User: How can a minibinder cover a site where oily side chains lie among charged and polar ones? The target is the transcriptional regulator MraZ.

Target sequence: MGALLCGHFSAGQIWRLGIMALFISEQTNRVDKKGRVSVPAPFRSALGEALAMGVAAFPAFALDKQAIDVWPLARLEQLQDSLDRNYDRFSDEQKNLALLIFAEAKQLSFDDTGRVLLPQTLLDTASIAEEAVFVGQGRTFQIWAPDRYGPHKASIESRAANGDMSLAVFPTGDGA

Starting binder: MTRAQQVVKFAAEIIEQNGSNFDEGQRIFMEYLLQSMQELLLQIEDSPDPDSPENAEDRRLLREEIAKAEKALA

Computed backbone of the complex, before any changes:
């Protein structure tokens, strides 16, 4: 067996071995005029065999749609399977969030070069023009406009450099 | 309700209903809500007025619920 060749296990092999592929790090890639953008090679590797199924992309609702949440399609399917099996265990609010995710999600397929086509509606809502920042979130990832992500990241870095008090930001006796 | 209040209430209800005994779909929701709360907390901390009364209350709620969600998912 070529162990080095198996160092890039398929998603099925990773799943069977209990090894979880994660989306980590960040990378900025250019978006062409039609909305095509290369997904970072480490993120495609993390999908493994699931790459052929593609991903589900929907606006990041908690962030007032300022970014795009991207899930492996299998994760959305797992949510649907759970709803099918246990519908009565879910509150109305949980069902409504699921409906919103399913209604807003776009299935994105990868081309032979590892690009996806971001629909214009997602680009417009996330304010993505010529560049997109891919940000790993562990089991999922997000896509950001640099204008929105850059200040956010710089602010985090500035607060960390000035001491942990801002990041340890549970001040005793705040007026909350 | 602010977005933070909505997400905190949603996460709290899942924990109340299930403790740490999540089925697969509820675990997916909790993971998404945890991510969402962490992002909302960062947005408040990076906002022009992070200490407004509304933001201060939302920050408190988010911090409390993030800790509970992390414990429940552990």
């Amino acid at each position: 067996m070529g162990a080095l060749l198996c160092g890039h296990f398929s998603a099925g092999q990773i799943w069977r071995l209990g090894i979880m592929a994660l989306f980590i790090s960040e990378q900025t890639n250019r978006v062409d005029k039609k909305g095509r953008v290369s997904v970072p090679a480490p993120f495609r590797s993390a999908l493994g065999e699931a790459l052929a199924m593609g991903v589900a992309a929907f606006p990041a609702f908690a962030l007032d749609k300022q970014a795009i949440d991207v899930w492996p399609l299998a994760r959305l399917e797992q949510l649907q399977d759970s709803l099918d099996r246990n519908y009565d265990r879910f509150s109305d609010e949980q069902k409504n969030l699921a409906l919103l995710i399913f209604a807003e999600a776009k299935q994105l397929s990868f081309d032979d070069t590892g690009r996806v086509l971001l629909p214009q509606t997602l680009l417009d809502t996330a304010s993505i023009a010529e560049e997109a920042v891919f940000v790993g979130q562990g089991r999922t990832f997000q896509i950001w406009a640099p204008d929105r992500y850059g200040p956010h990241k710089a602010s985090i870095e500035s607060r960390a450099a000035n001491g942990d008090m801002s990041l340890a930001v549970f001040p005793t006796g705040d007026g909350a | 309700m602010t977005r933070a209040q909505q997400v905190v209430k949603f996460a709290a209800e899942i924990i109340e209903q299930n403790g740490s005994n999540f089925d697969e779909g509820q675990r997916i929701f909790m993971e998404y809500l945890l991510q969402s709360m962490q992002e909302l907390l960062l947005q408040i901390e990076d906002s022009p007025d992070p200490d407004s009364p509304e933001n201060a209350e939302d920050r408190r709620l988010l911090r409390e619920e993030i800790a509970k969600a992390e414990k429940a998912l552990a």

Model: It has to bury the nonpolar patches while giving nearby polar groups a partner or access to water. All structures and binding effects here are computed with a model, not measured. Each variant is built on and compared with the running best, initially the starting binder.

User: What does L40M do?

Model: L40, in the binder's second helix, rests against target A62. Computed binding stays about level. Methionine keeps that contact, although the pose shifts, and seems to add nothing.

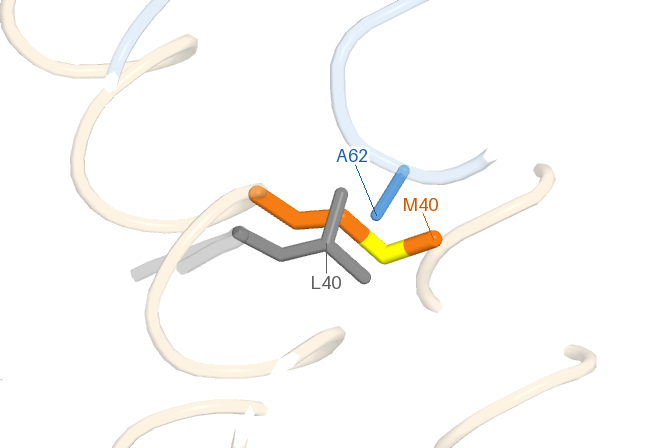
L40M beside target A62, with the old side chain gray, the new one orange and target residues blue. Here and below, any dashes link polar atoms that lie close in one sampled model; the discussion ignores those that don't recur across predictions.

User: And Q26R?

Model: Binder Q26 touches target F90 and hydrogen-bonds to the R89 backbone. The variant ranks about the same. Arginine keeps both contacts and also leans on R89, where repulsion between positive charges may cancel the added packing.

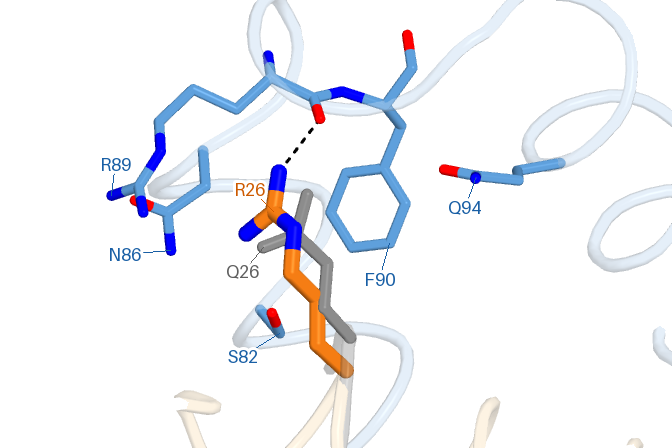
Q26R with target S82, N86, R89, F90 and Q94.

User: What about R3K?

Model: R3, in the binder's first helix, touches target F61 and A62, hydrogen-bonds to the F61 backbone and forms a salt bridge with D64. Computed binding goes up sharply, and R3K joins the running best. Lysine keeps both polar links and the A62 contact, while binder L42 gains target L167. Such similar contacts do not explain so large a change.

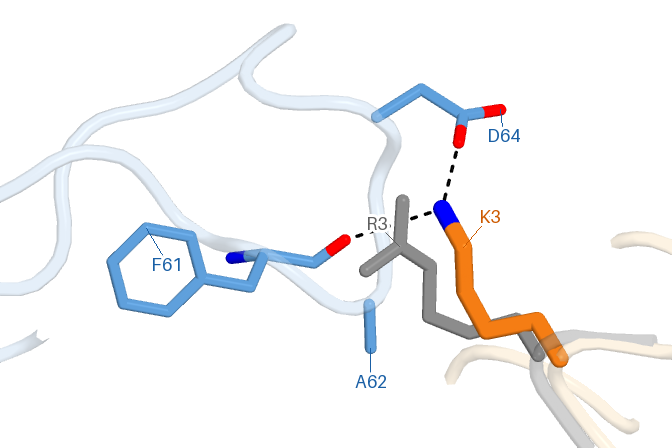
R3K with target F61, A62 and D64.

User: How does K3Y fare?

Model: Binder K3 engages the target loop at F61, A62 and D64. The variant is predicted to bind worse. Tyrosine lies against A62, L63 and D64 without the hydrogen bond or salt bridge, and binder Q35 loses its bond to target D69. The bulky ring may disturb how the binder sits.

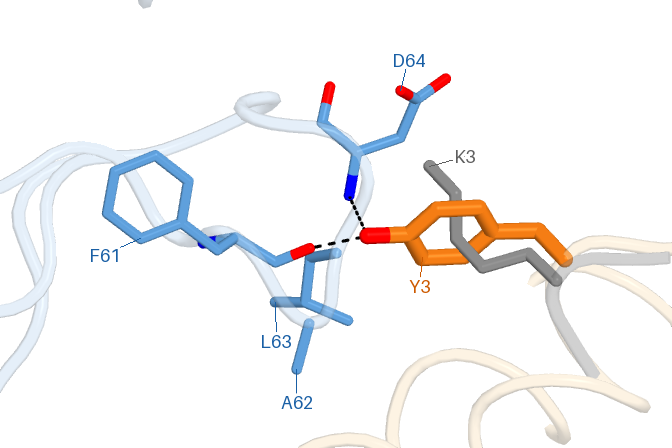
K3Y with target F61, A62, L63 and D64.

User: What happens with L73Y?

Model: L73, in the binder's third helix, has no lasting target contact. The variant ranks lower. Tyrosine finds no steady partner either, but binder L42 loses target L167, so the effect may be indirect.

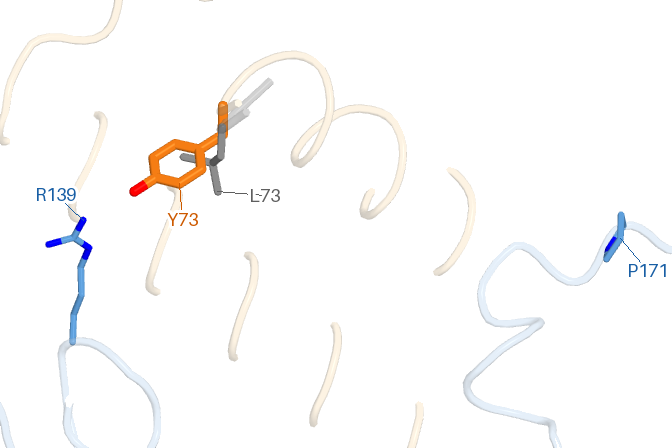
L73Y with target R139 and P171.

User: And S36Q+Q43V?

Model: In the binder's second helix, S36 grazes target A62, and Q43 only brushes A62, L63 and D64. The pair comes out ahead in the prediction and is carried forward. Q36 packs against A62 and hydrogen-bonds to its backbone, V43 meets L63, and binder D23 gains a salt bridge to target R85. Glutamine's reach and valine's nonpolar surface both plausibly suit this loop, so neither gets sole credit.

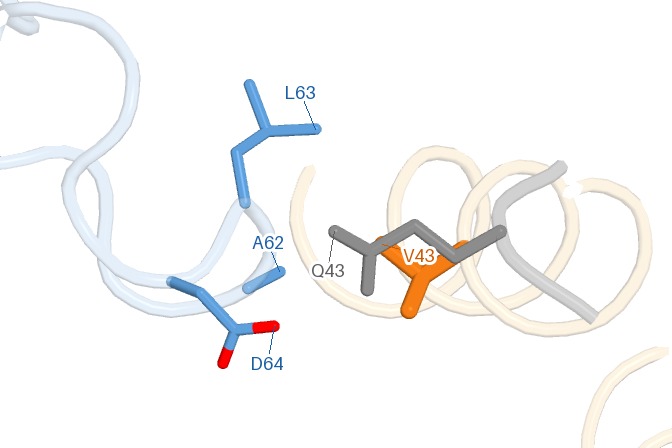
Q43V with target A62, L63 and D64.

User: What does V43E do?

Model: Binder V43 sits against target L63. The replacement is predicted to weaken binding. Glutamate still reaches L63 but brings a negative charge near target D64, which probably repels it.

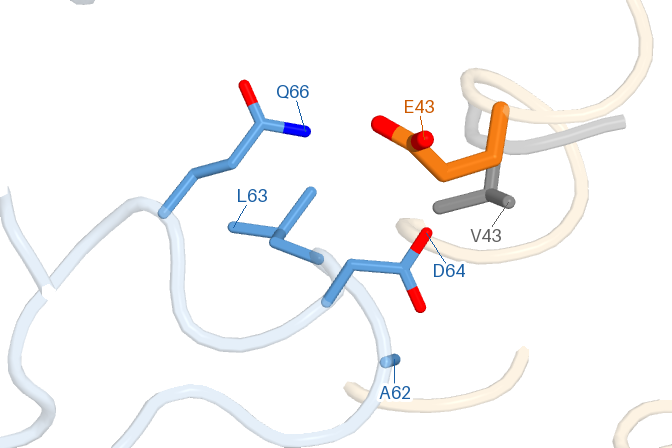
V43E with target A62, L63, D64 and Q66.

User: How about K3D+D46N?

Model: Binder K3 holds target F61 and D64, while binder D46 hydrogen-bonds to target S155. Computed binding hardly moves, and the running best stays. N46 keeps its bond, but D3 has no stable contact. Unless N46 compensates, lysine's contacts are dispensable here, which cautions against crediting its earlier gain to the salt bridge.

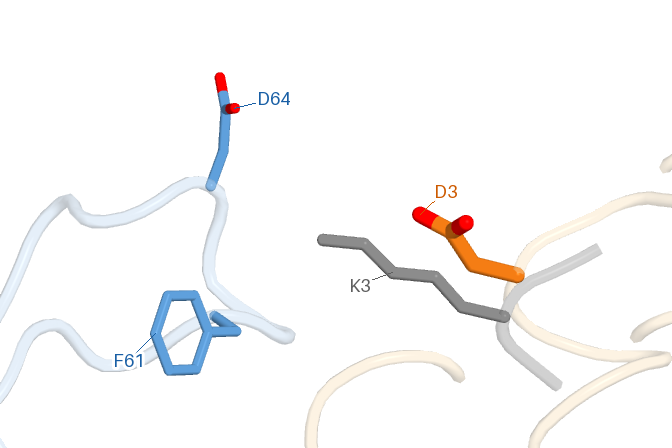
K3D with target F61 and D64.

User: And I28V+L42F?

Model: Binder I28 touches target W71, R75 and Q78; binder L42 touches target I156 and R159. This variant comes out behind in the prediction. Valine loses Q78, while phenylalanine adds target H152 and L167. Lost packing at 28 or crowding at 42 could be responsible.

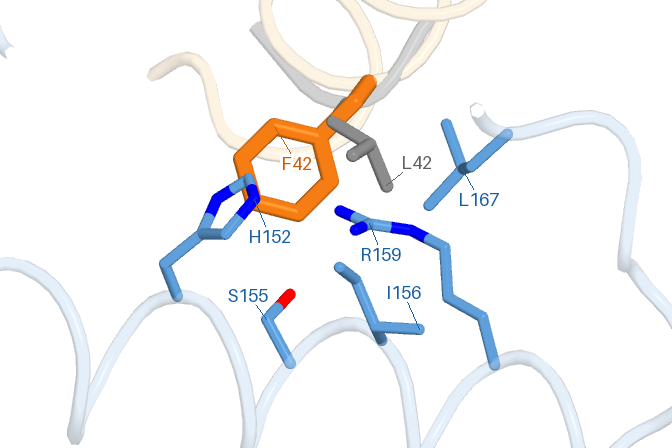
L42F with target H152, S155, I156, R159 and L167.

User: What comes of E39M+E70G?

Model: Binder E39 touches target L63 and hydrogen-bonds to Q142, close to the like-charged D69. Binder E70 only skims target S166, L167 and A168. Computed binding goes down steeply. Methionine keeps L63 but loses the hydrogen bond, glycine makes no steady contact, and binder D23 loses its salt bridge to target R85. The missing polar links may matter, or glycine may loosen the third helix.

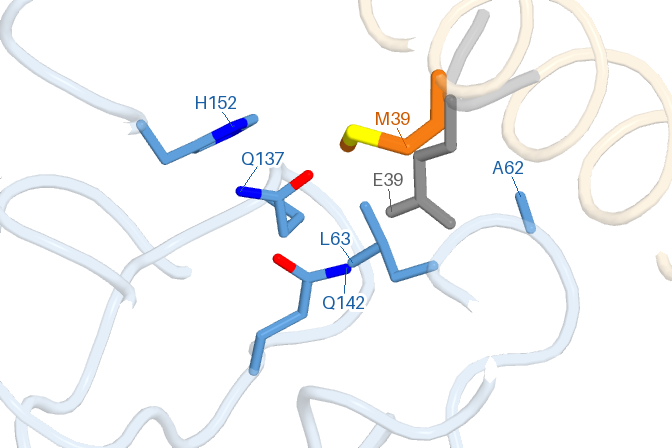
E39M with target A62, L63, Q137, Q142 and H152.

User: What about E24A+L42R?

Model: Binder E24 forms a salt bridge with target R16, and binder L42 lies against target I156 and R159. The pair ranks lower. Alanine loses R16, arginine retains only I156, and binder V43 slips off target L63. Either the lost charge pair or a positive charge at a largely nonpolar contact could explain it.

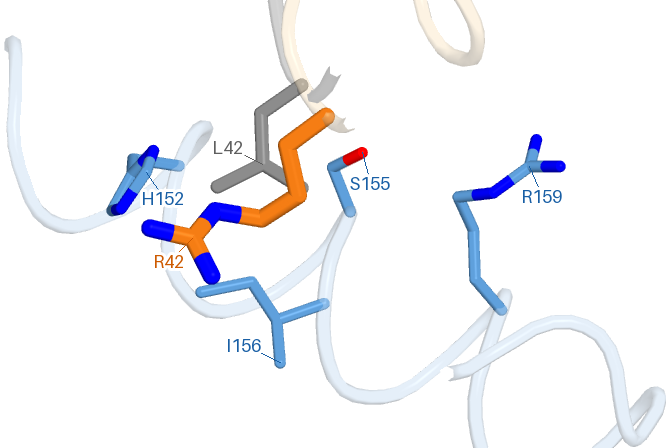
L42R with target H152, S155, I156 and R159.

User: How does Y32F compare?

Model: Binder Y32 nestles against target W71 and I101. Predicted binding is essentially unchanged, so tyrosine stays. Phenylalanine keeps both contacts and adds target F102, suggesting that the hydroxyl contributes little.

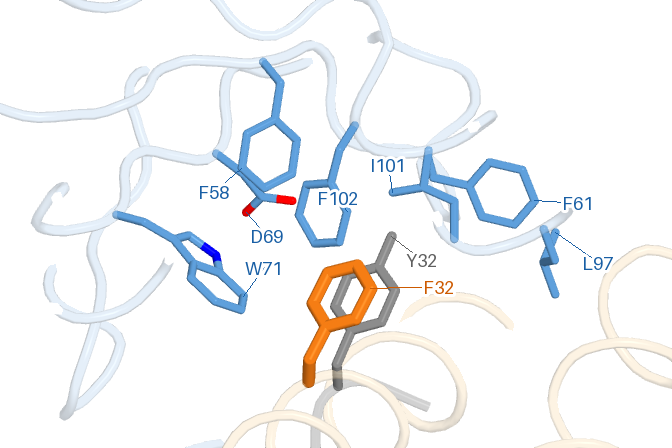
Y32F among target residues including W71, I101 and F102.

User: And F10A?

Model: F10, in the binder's first helix, lies across target E93, Q94 and L97. The replacement is predicted to strengthen binding and enters the running best. Alanine touches only Q94. Perhaps the large ring fits poorly against this partly polar surface, though the contacts alone do not settle it.

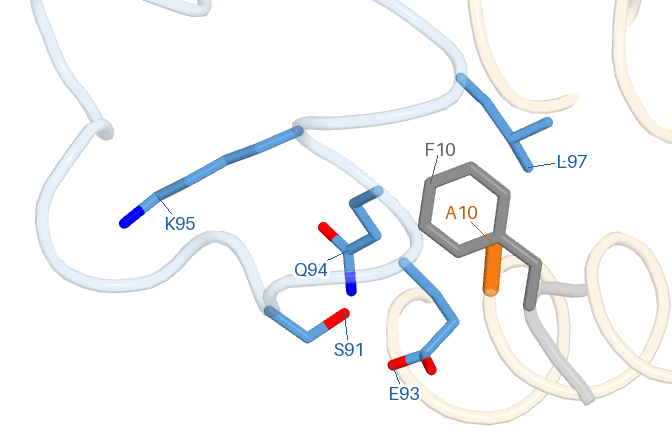
F10A with target S91, E93, Q94, K95 and L97.

User: What does F29L do?

Model: Binder F29 sits among target L79, F90, Q94, L97 and A98. The variant ranks about level and is not kept. Leucine retains only F90 and Q94, so the ring's wider contacts appear less important than they look.

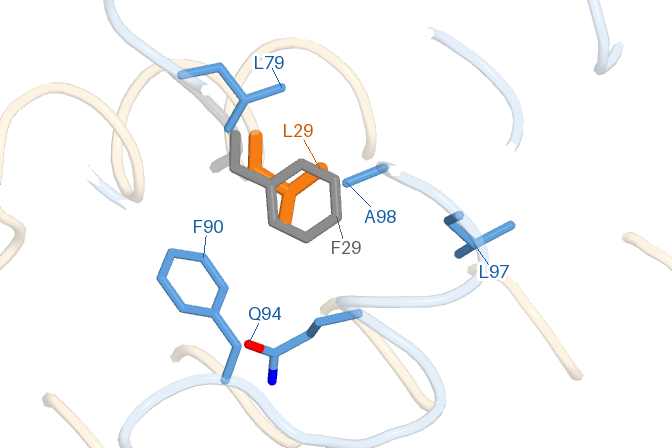
F29L with target L79, F90, Q94, L97 and A98.

User: How about E31Q?

Model: Binder E31 forms a salt bridge with target R75. Computed binding holds steady, and glutamate stays. Glutamine hydrogen-bonds to the same arginine, so a neutral polar partner seems sufficient.

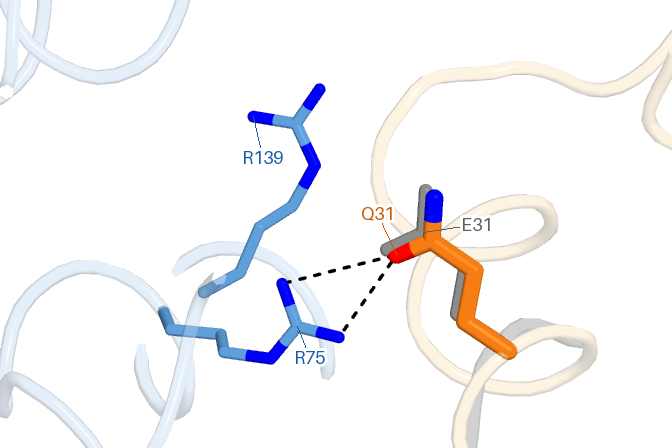
E31Q with target R75 and R139.

User: And K9R?

Model: Binder K9 leans on target E93. The prediction shows no real difference, leaving lysine in place. Arginine makes the same contact, probably because both side chains are long and positive.

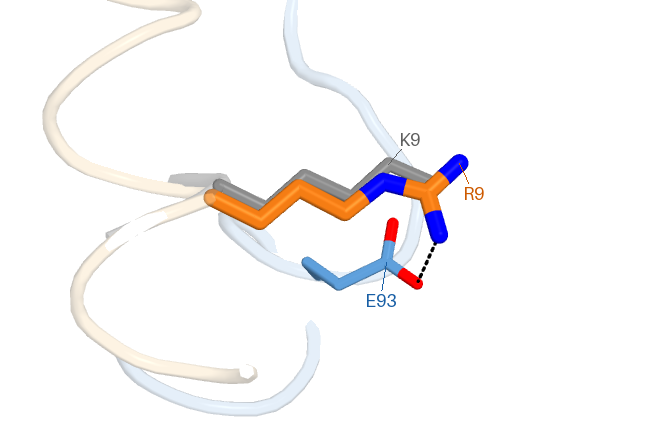
K9R with target E93.

User: Which design ranks highest overall?

Model: The one carrying R3K+F10A+S36Q+Q43V. It is predicted to bind far better than the start, with a confidently modelled interface.

Its sequence: MTKAQQVVKAAAEIIEQNGSNFDEGQRIFMEYLLQQMQELLLVIEDSPDPDSPENAEDRRLLREEIAKAEKALA

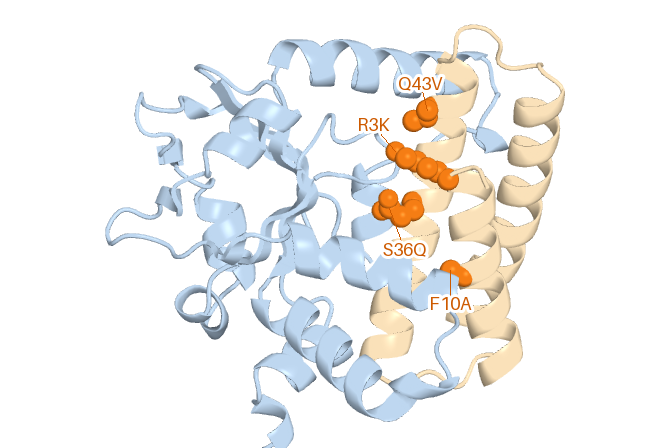
The final complex, with the target pale blue, the binder pale orange and side chains that differ from the start as orange spheres.

User: What does this target want from a binder?

Model: The predictions favor an interface carried mainly by the binder's second helix. Its hydrophobic side chains at 28, 29 and 32 cover the patch around target W71, L79, F90 and I101, with leucine tolerated at 29 and phenylalanine at 32. Along the target's A62 and L63, they favor glutamine at binder position 36 together with valine at 43. In the first helix they favor alanine over phenylalanine at 10, and lysine over arginine or tyrosine at 3, although aspartate there ranks level when paired with D46N.

Polar contacts border this packing: binder D23 meets target S82, R85 and N86, binder E39 meets target Q142, and either glutamate or glutamine at binder position 31 serves target R75.

The predictions argue against an acid at binder position 43, near target D64, and against tyrosine at 73. They also favor keeping binder E24, I28, L42 and especially E39 and E70, though that evidence comes only from paired replacements.